The binder covered a helical face of an HTH_XRE domain-containing protein from Propionibacteriaceae, together with the adjoining loops. This surface combined small polar residues, exposed rings and positively charged side chains. No experimental data were involved: all structures and effects on binding were computational predictions.

Target sequence, possibly one domain of the protein: MRLISPEALRQYMSFRHYSVRGLAARVGCSHSTIGFLIKGTRKNTKPEIACKIAEALDCPVDALFVAKVSHVSREVAA

Starting minibinder, 88 residues: GPEDNIPLSEEQRRIVARKIAEALGVEVIGEVEKDPKYPYRLPVSEGTVYIDQIVEEEDEILVGAFFFPPGAPEDYDPTFVPVVIPKN

The two are predicted to dock like this:
Amino acid sequence: MRLISPEALRQYMSFRHYSVRGLAARVGCSHSTIGFLIKGTRKNTKPEIACKIAEALDCPVDALFVAKVSHVSREVAA
Amino acid sequence: GPEDNIPLSEEQRRIVARKIAEALGVEVIGEVEKDPKYPYRLPVSEGTVYIDQIVEEEDEILVGAFFFPPGAPEDYDPTFVPVVIPKN
Repeated sequence: MRLISPEALRQYMSFRHYSVRGLAARVGCSHSTIGFLIKGTRKNTKPEIACKIAEALDCPVDALFVAKVSHVSREVAA
Repeated sequence: GPEDNIPLSEEQRRIVARKIAEALGVEVIGEVEKDPKYPYRLPVSEGTVYIDQIVEEEDEILVGAFFFPPGAPEDYDPTFVPVVIPKN
């Protein structure tokens, strides 16, 4: 899945009072997994990580990520 | 723990140290060395940098690091430092 916006991810983290360390611990990933996303160094992440990030931030996965062609999920209807 | 870390060669360690120091505006005072908790650590003039992920991408290697000043509190949120190096 591809991150829509590093800024949006940072804003959700701020609203939910998550540090990089805190979100990584909640998701069960390395600090750099979150760090690369918030800096825009990596745009893609595994679907299970994307879902856990959205779950931790109490938002729909579609608020932060879009599916890639190779990881087909239902397209968001306009 | 890091899921898909790869080892850094001696040349890659030197490149990474240089790029981390430039990004932080600090002096390297040691070498990139193995760490018991993280893949590597790097002593710098203003504290310690830990390298917690080294990921091979399609065209490049991504190195994720974070900086801790000395005496940082337990809840300190360290500065994240991404470094990109070529595969070759």

Initially, three binder strands lay against the target, with Asp52 and Gln53 hydrogen bonding around target Ser30 to Thr33, and Leu62, Phe80 and Pro82 surrounding target Phe36. Binder loops reached target Arg21 and Arg42. Each candidate was compared with the parent sequence, the best design up to that point.

## Candidate 1: Asp52Glu/Val84Thr

Asp52Glu/Val84Thr was predicted to be neutral. On the second strand, glutamate kept the aspartate's hydrogen bonds to target Ser32 and the backbone of His31 and Ser32, and added packing on Ser30 and His31. The longer carboxylate apparently did the same job. Val84 had only grazed target Thr41, and threonine made no lasting contact. Neither mutation was kept.

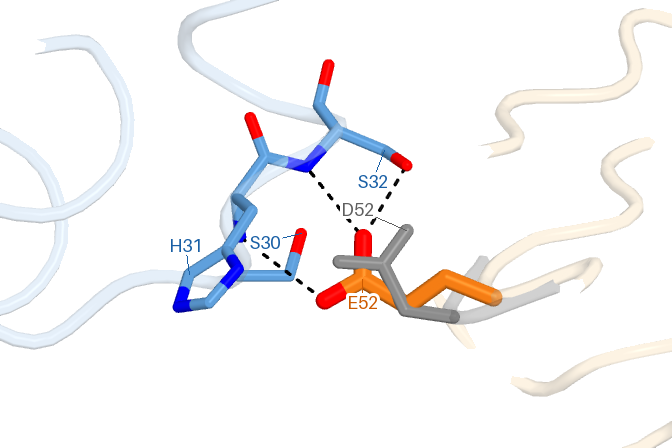
Asp52Glu beside target Ser30, His31 and Ser32, with the old side chain gray, the new one orange and target residues blue. The close-ups each come from a single predicted structure, whose polar contacts are dashed; the text goes by what most predictions agree on, which may be fewer bonds.

## Candidate 2: Tyr76Leu

The loop mutation Tyr76Leu was predicted to be neutral. Tyrosine had hydrogen bonded through its backbone to target Arg21, which leucine hardly reached. Binder Asp77, however, gained hydrogen bonds to the backbone of target Val20 and Arg21, possibly offsetting the loss. The parent sequence stayed unchanged.

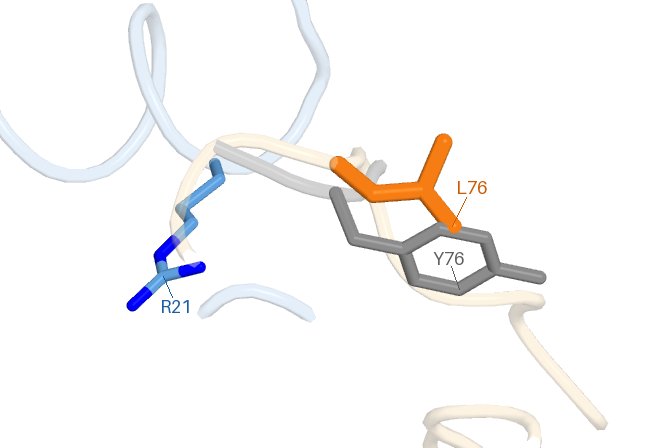
Tyr76Leu with target Arg21.

## Candidate 3: Gln53Arg

With Gln53Arg, the design was expected to be a stronger binder. Glutamine, on the second strand, had hydrogen bonded to target Ser30 and Thr33. Arginine gave up those bonds, stayed against Ser32 and added packing on Phe36, although it approached the like-charged target Arg42. Meanwhile, binder Glu3 gained hydrogen bonds to target Ser30 and packing on Cys29. The benefit may therefore have come both from covering the aromatic ring and from recruiting the N-terminal loop. This candidate became the parent sequence.

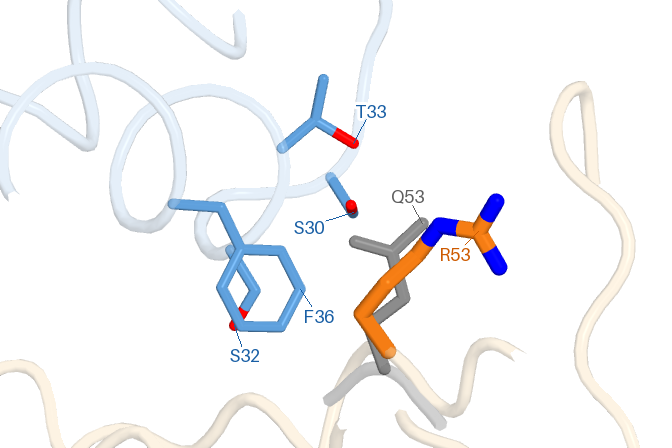
Gln53Arg with target Ser30, Ser32, Thr33 and Phe36.

## Candidate 4: Glu3Pro

Glu3Pro was predicted to be deleterious. Glutamate had packed on target Cys29 and Thr33 and hydrogen bonded to Ser30 and Thr33, whereas proline, with no polar side chain, made no stable contact. Binder Pro82 gained packing on target Lys39, but Arg53 left target Phe36, and binder Asp52 and Gly64 each lost a hydrogen bond. The mutation was discarded.

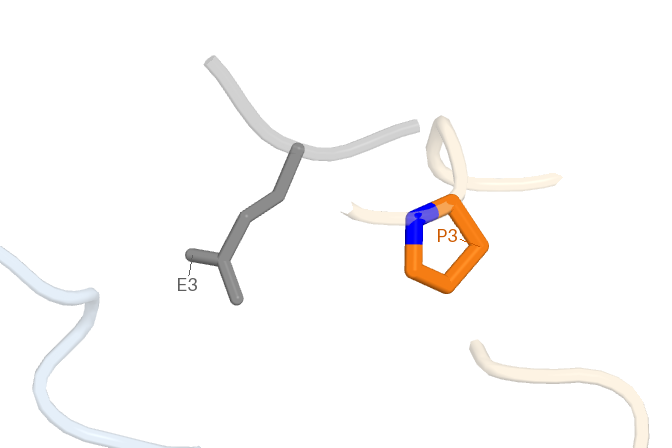
Glu3Pro, with the old binder overlaid on the new pose and no target residue near enough to draw.

## Candidate 5: Asp52Ser/Glu57Asp

The Asp52Ser/Glu57Asp candidate was expected to be a much weaker binder and was dropped. It could not be placed reliably on the target. Shortening both side chains may have disrupted the bonds from Asp52 to target His31 and Ser32, the salt bridge from Glu57 to target Arg42, or both.

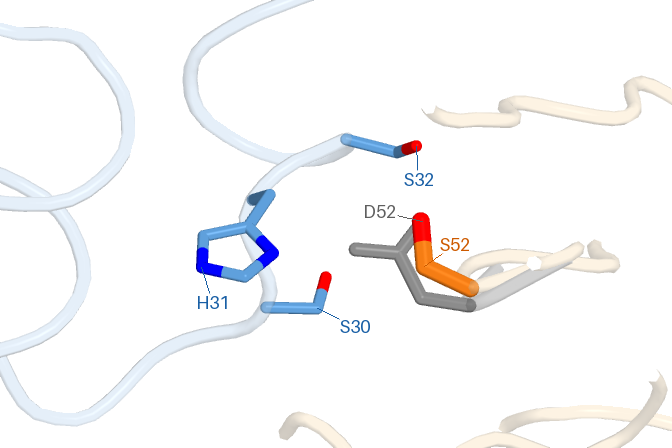
Asp52Ser overlaid on the earlier design's pose, with target Ser30, His31 and Ser32.

## Candidate 6: Val55Trp

Val55Trp was predicted to be strongly deleterious. Valine, on the second strand, had only brushed target Phe36 and Arg42, and tryptophan left the binding mode uncertain. Light contact evidently did not guarantee spare room, and the indole may have crowded these residues. Valine was retained.

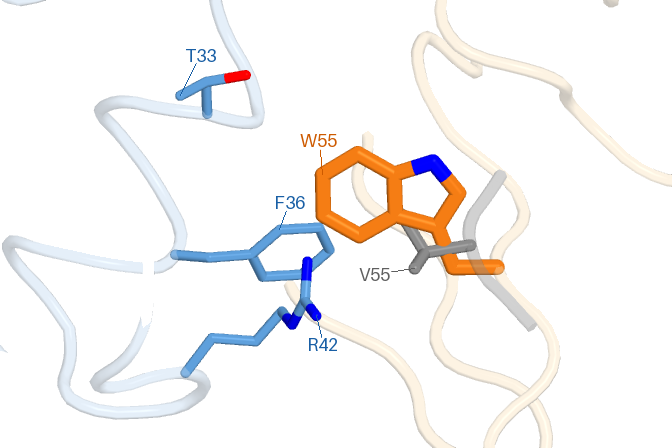
Val55Trp with target Thr33, Phe36 and Arg42.

## Candidate 7: Glu57Ile

For Glu57Ile, the prediction was a much weaker binder. Isoleucine could not reproduce this loop residue's salt bridge with target Arg42, and no dependable complex emerged. Together with the earlier candidate containing Asp57, this suggested a need for negative charge and perhaps sufficient reach. Glutamate stayed.

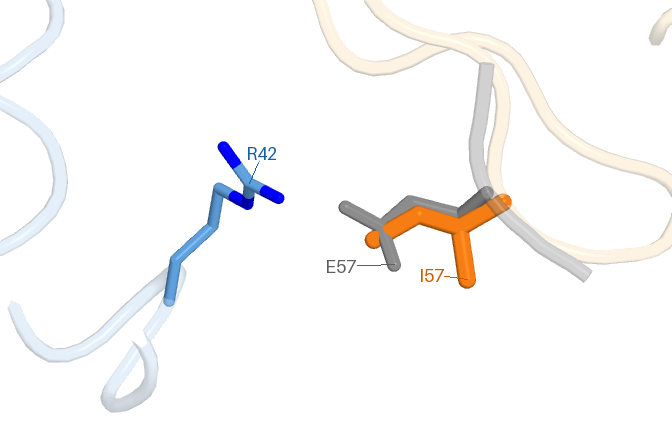
Glu57Ile overlaid on the earlier design's pose, with target Arg42.

## Candidate 8: Leu62Gln/Glu74Asp

Leu62Gln/Glu74Asp was predicted to be neutral. Leucine, on the third strand, had packed on target Phe36, Thr41 and Arg42; glutamine kept only Arg42 but added a hydrogen bond to it. Binder Pro82 shifted from target Phe36 to Lys39, and binder Val55 packed on target Arg42. These exchanges may have cancelled out. Asp74 preserved the loop's backbone hydrogen bond to target Arg21. The pair was not adopted.

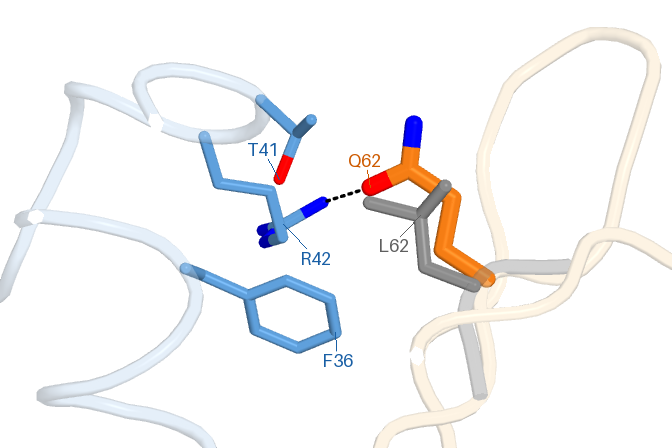
Leu62Gln with target Phe36, Thr41 and Arg42.

## Candidate 9: Asp77Val

Asp77Val was predicted to be highly deleterious and was rejected. Aspartate had merely packed on target Ser19, yet valine gave no reliable docking arrangement. That contact did not explain so large an effect. The carboxylate may have supported the loop's shape or complemented the nearby target Arg21.

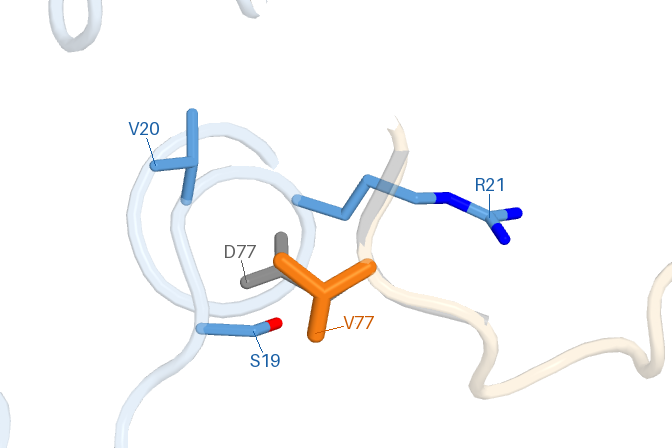
Asp77Val overlaid on the earlier design's pose, with target Ser19, Val20 and Arg21.

## Candidate 10: Glu3Asn

The design carrying Glu3Asn was expected to be a weaker binder. Asparagine sustained none of glutamate's contacts with target Cys29, Ser30 and Thr33, and binder Ala65 lost a backbone hydrogen bond to target Ser32. Since a polar amide fared poorly, as proline had, glutamate's length or charge probably mattered. The parent sequence was retained.

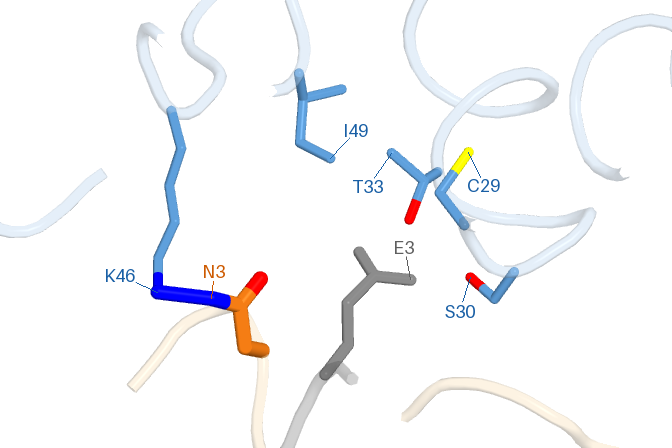
Glu3Asn with target Cys29, Ser30, Thr33, Lys46 and Ile49.

## Candidate 11: Asp52Asn/Phe68Met

Asp52Asn/Phe68Met was predicted to be strongly deleterious, and its position on the target was uncertain. Asparagine removed the charge from the group bonding to target His31 and Ser32, while Phe68, on the third strand, had only skimmed target Arg21. A need for carboxylate at binder position 52 fitted all three replacements there, but each had come with a second mutation. Both mutations were discarded.

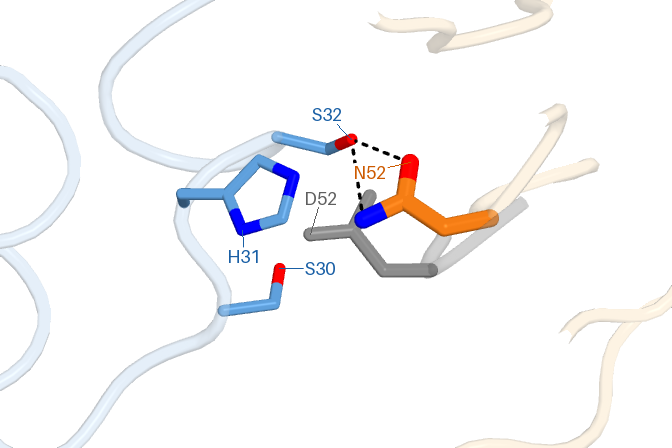
Asp52Asn with target Ser30, His31 and Ser32.

## Candidate 12: Leu62Tyr/Phe80Leu

Leu62Tyr/Phe80Leu was predicted to be beneficial. Tyrosine kept leucine's packing on target Phe36, Thr41 and Arg42. On the fourth strand, Phe80 had rested on target Ser32, Gly35, Phe36 and Lys39, whereas Leu80 met Val20, His31 and Ile38, a plausible match for an aliphatic side chain. Binder Arg53 moved away from target Ser32 and the positive charge of Arg42. Binder Asp52 and Val55 gained packing on target Ser30 and Arg42, respectively, and binder Asp77 bonded to the backbone of target Val20. Neither mutation was tested alone, and both entered the parent sequence.

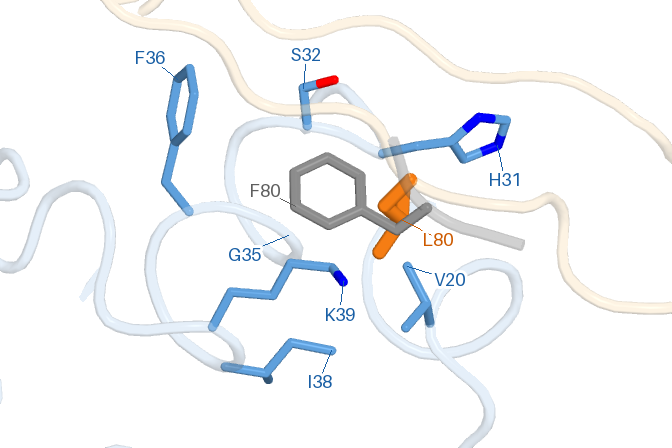
Phe80Leu with target Val20, His31, Ser32, Gly35, Phe36, Ile38 and Lys39.

## Candidate 13: Gly64Ile

With Gly64Ile, the design was expected to be a far weaker binder. Glycine, on the third strand, had lightly touched target Ser32 and Phe36, and isoleucine yielded no trustworthy complex. A branched side chain probably obstructed the strand's close approach to the target helix. Glycine was kept.

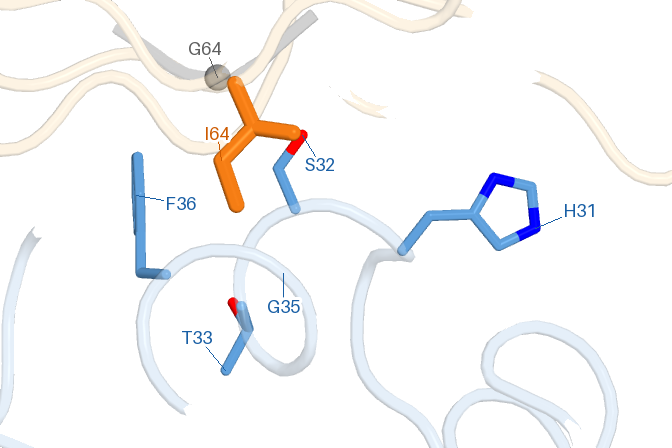
Gly64Ile overlaid on the earlier design's pose, with target His31, Ser32, Thr33, Gly35 and Phe36.

## Candidate 14: Glu3Pro/Ala65Ser

Glu3Pro/Ala65Ser was predicted to be markedly deleterious and was set aside. Proline again lost glutamate's contacts, here packing on target Cys29 and Ile49 and hydrogen bonds to Ser30 and Thr33. Ser65 preserved the backbone hydrogen bond to target Ser32. The penalty exceeded that of Glu3Pro alone, but the parent sequence had also changed, so the difference could not be assigned to serine.

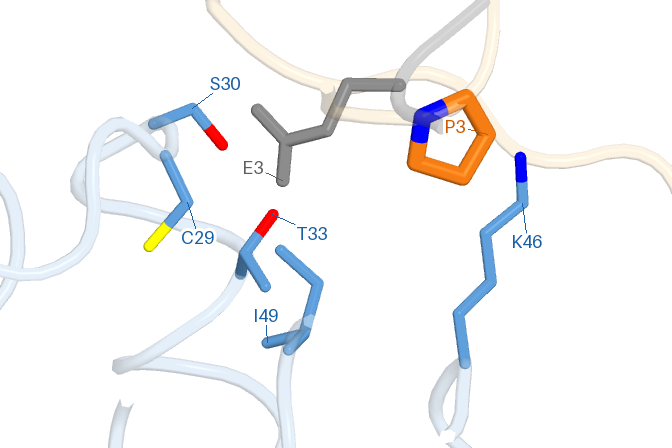
Glu3Pro with target Cys29, Ser30, Thr33, Lys46 and Ile49.

## Candidate 15: Gly64Ala

Gly64Ala was expected to give a much weaker binder. Adding just a methyl group where glycine faced target Ser32 and Phe36 left no credible binding mode. With the isoleucine result, this suggested that the site lacked room for any side chain or required glycine's backbone flexibility. The mutation was rejected.

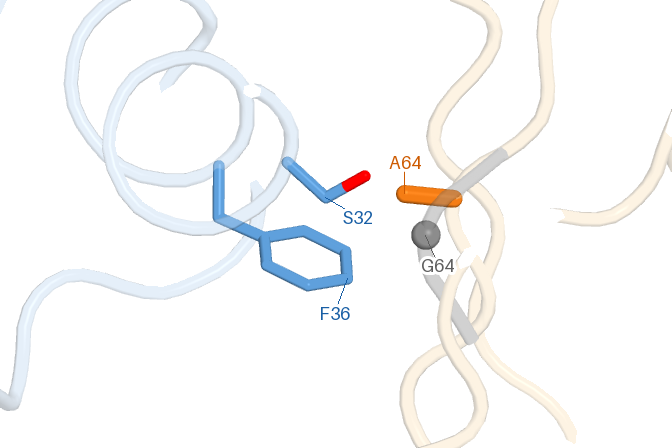
Gly64Ala with target Ser32 and Phe36.

## Candidate 16: Phe66Met

Phe66Met was predicted to be beneficial. Both residues packed on target His31 from the third strand, but with methionine, binder Pro78 also reached that histidine. At target Arg21, a backbone hydrogen bond from binder Asp75 replaced those from Glu74 and Tyr76, and packing by binder Phe68 disappeared. The flexible methionine may have let the loop settle differently, although the contacts did not clearly explain the gain. The mutation was kept.

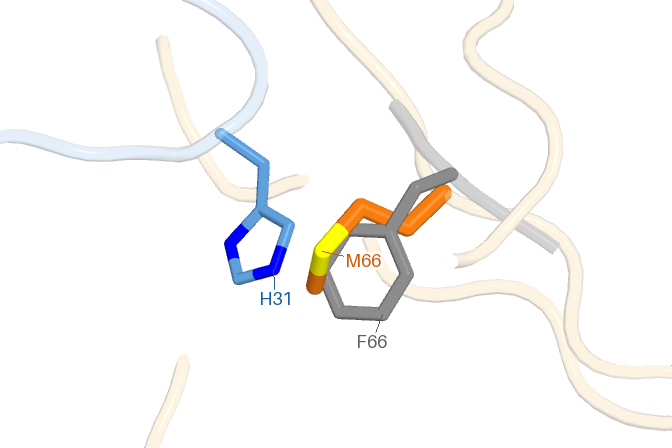
Phe66Met with target His31.

## Final design and target preferences

The best design overall carried Gln53Arg/Leu62Tyr/Phe66Met/Phe80Leu. It was expected to be a much stronger binder than the starting design, and its interface was modelled with confidence.

Final sequence: GPEDNIPLSEEQRRIVARKIAEALGVEVIGEVEKDPKYPYRLPVSEGTVYIDRIVEEEDEIYVGAMFFPPGAPEDYDPTLVPVVIPKN

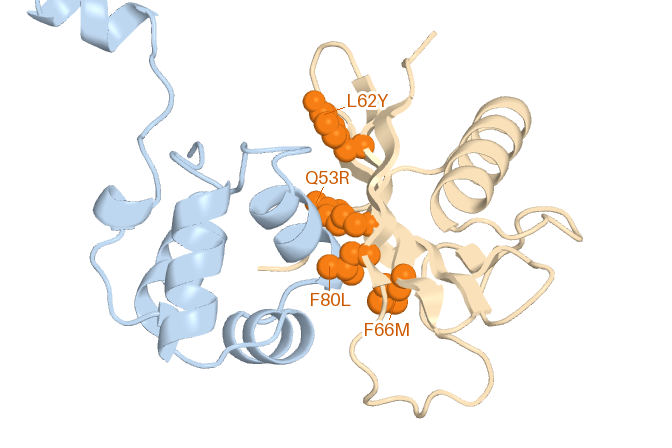
The final complex, with the target pale blue, the binder pale orange and side chains differing from the start as orange spheres.

The predictions favored acidic binder residues at the polar sites: Glu3 at target Ser30 and Thr33, Glu57 opposite target Arg42, Asp77 near target Arg21, and probably a carboxylate at position 52 for target His31 and Ser32. They also favored covering target Phe36 with binder Arg53, Tyr62 and Pro82, and target His31 with binder Met66, Pro78 and Leu80, the last also reaching target Val20. Support for Tyr62 and Leu80 applied only to the pair. The changes to avoid were replacing these acids with uncharged residues, placing tryptophan-sized bulk at binder position 55, and adding even a small side chain at binder Gly64.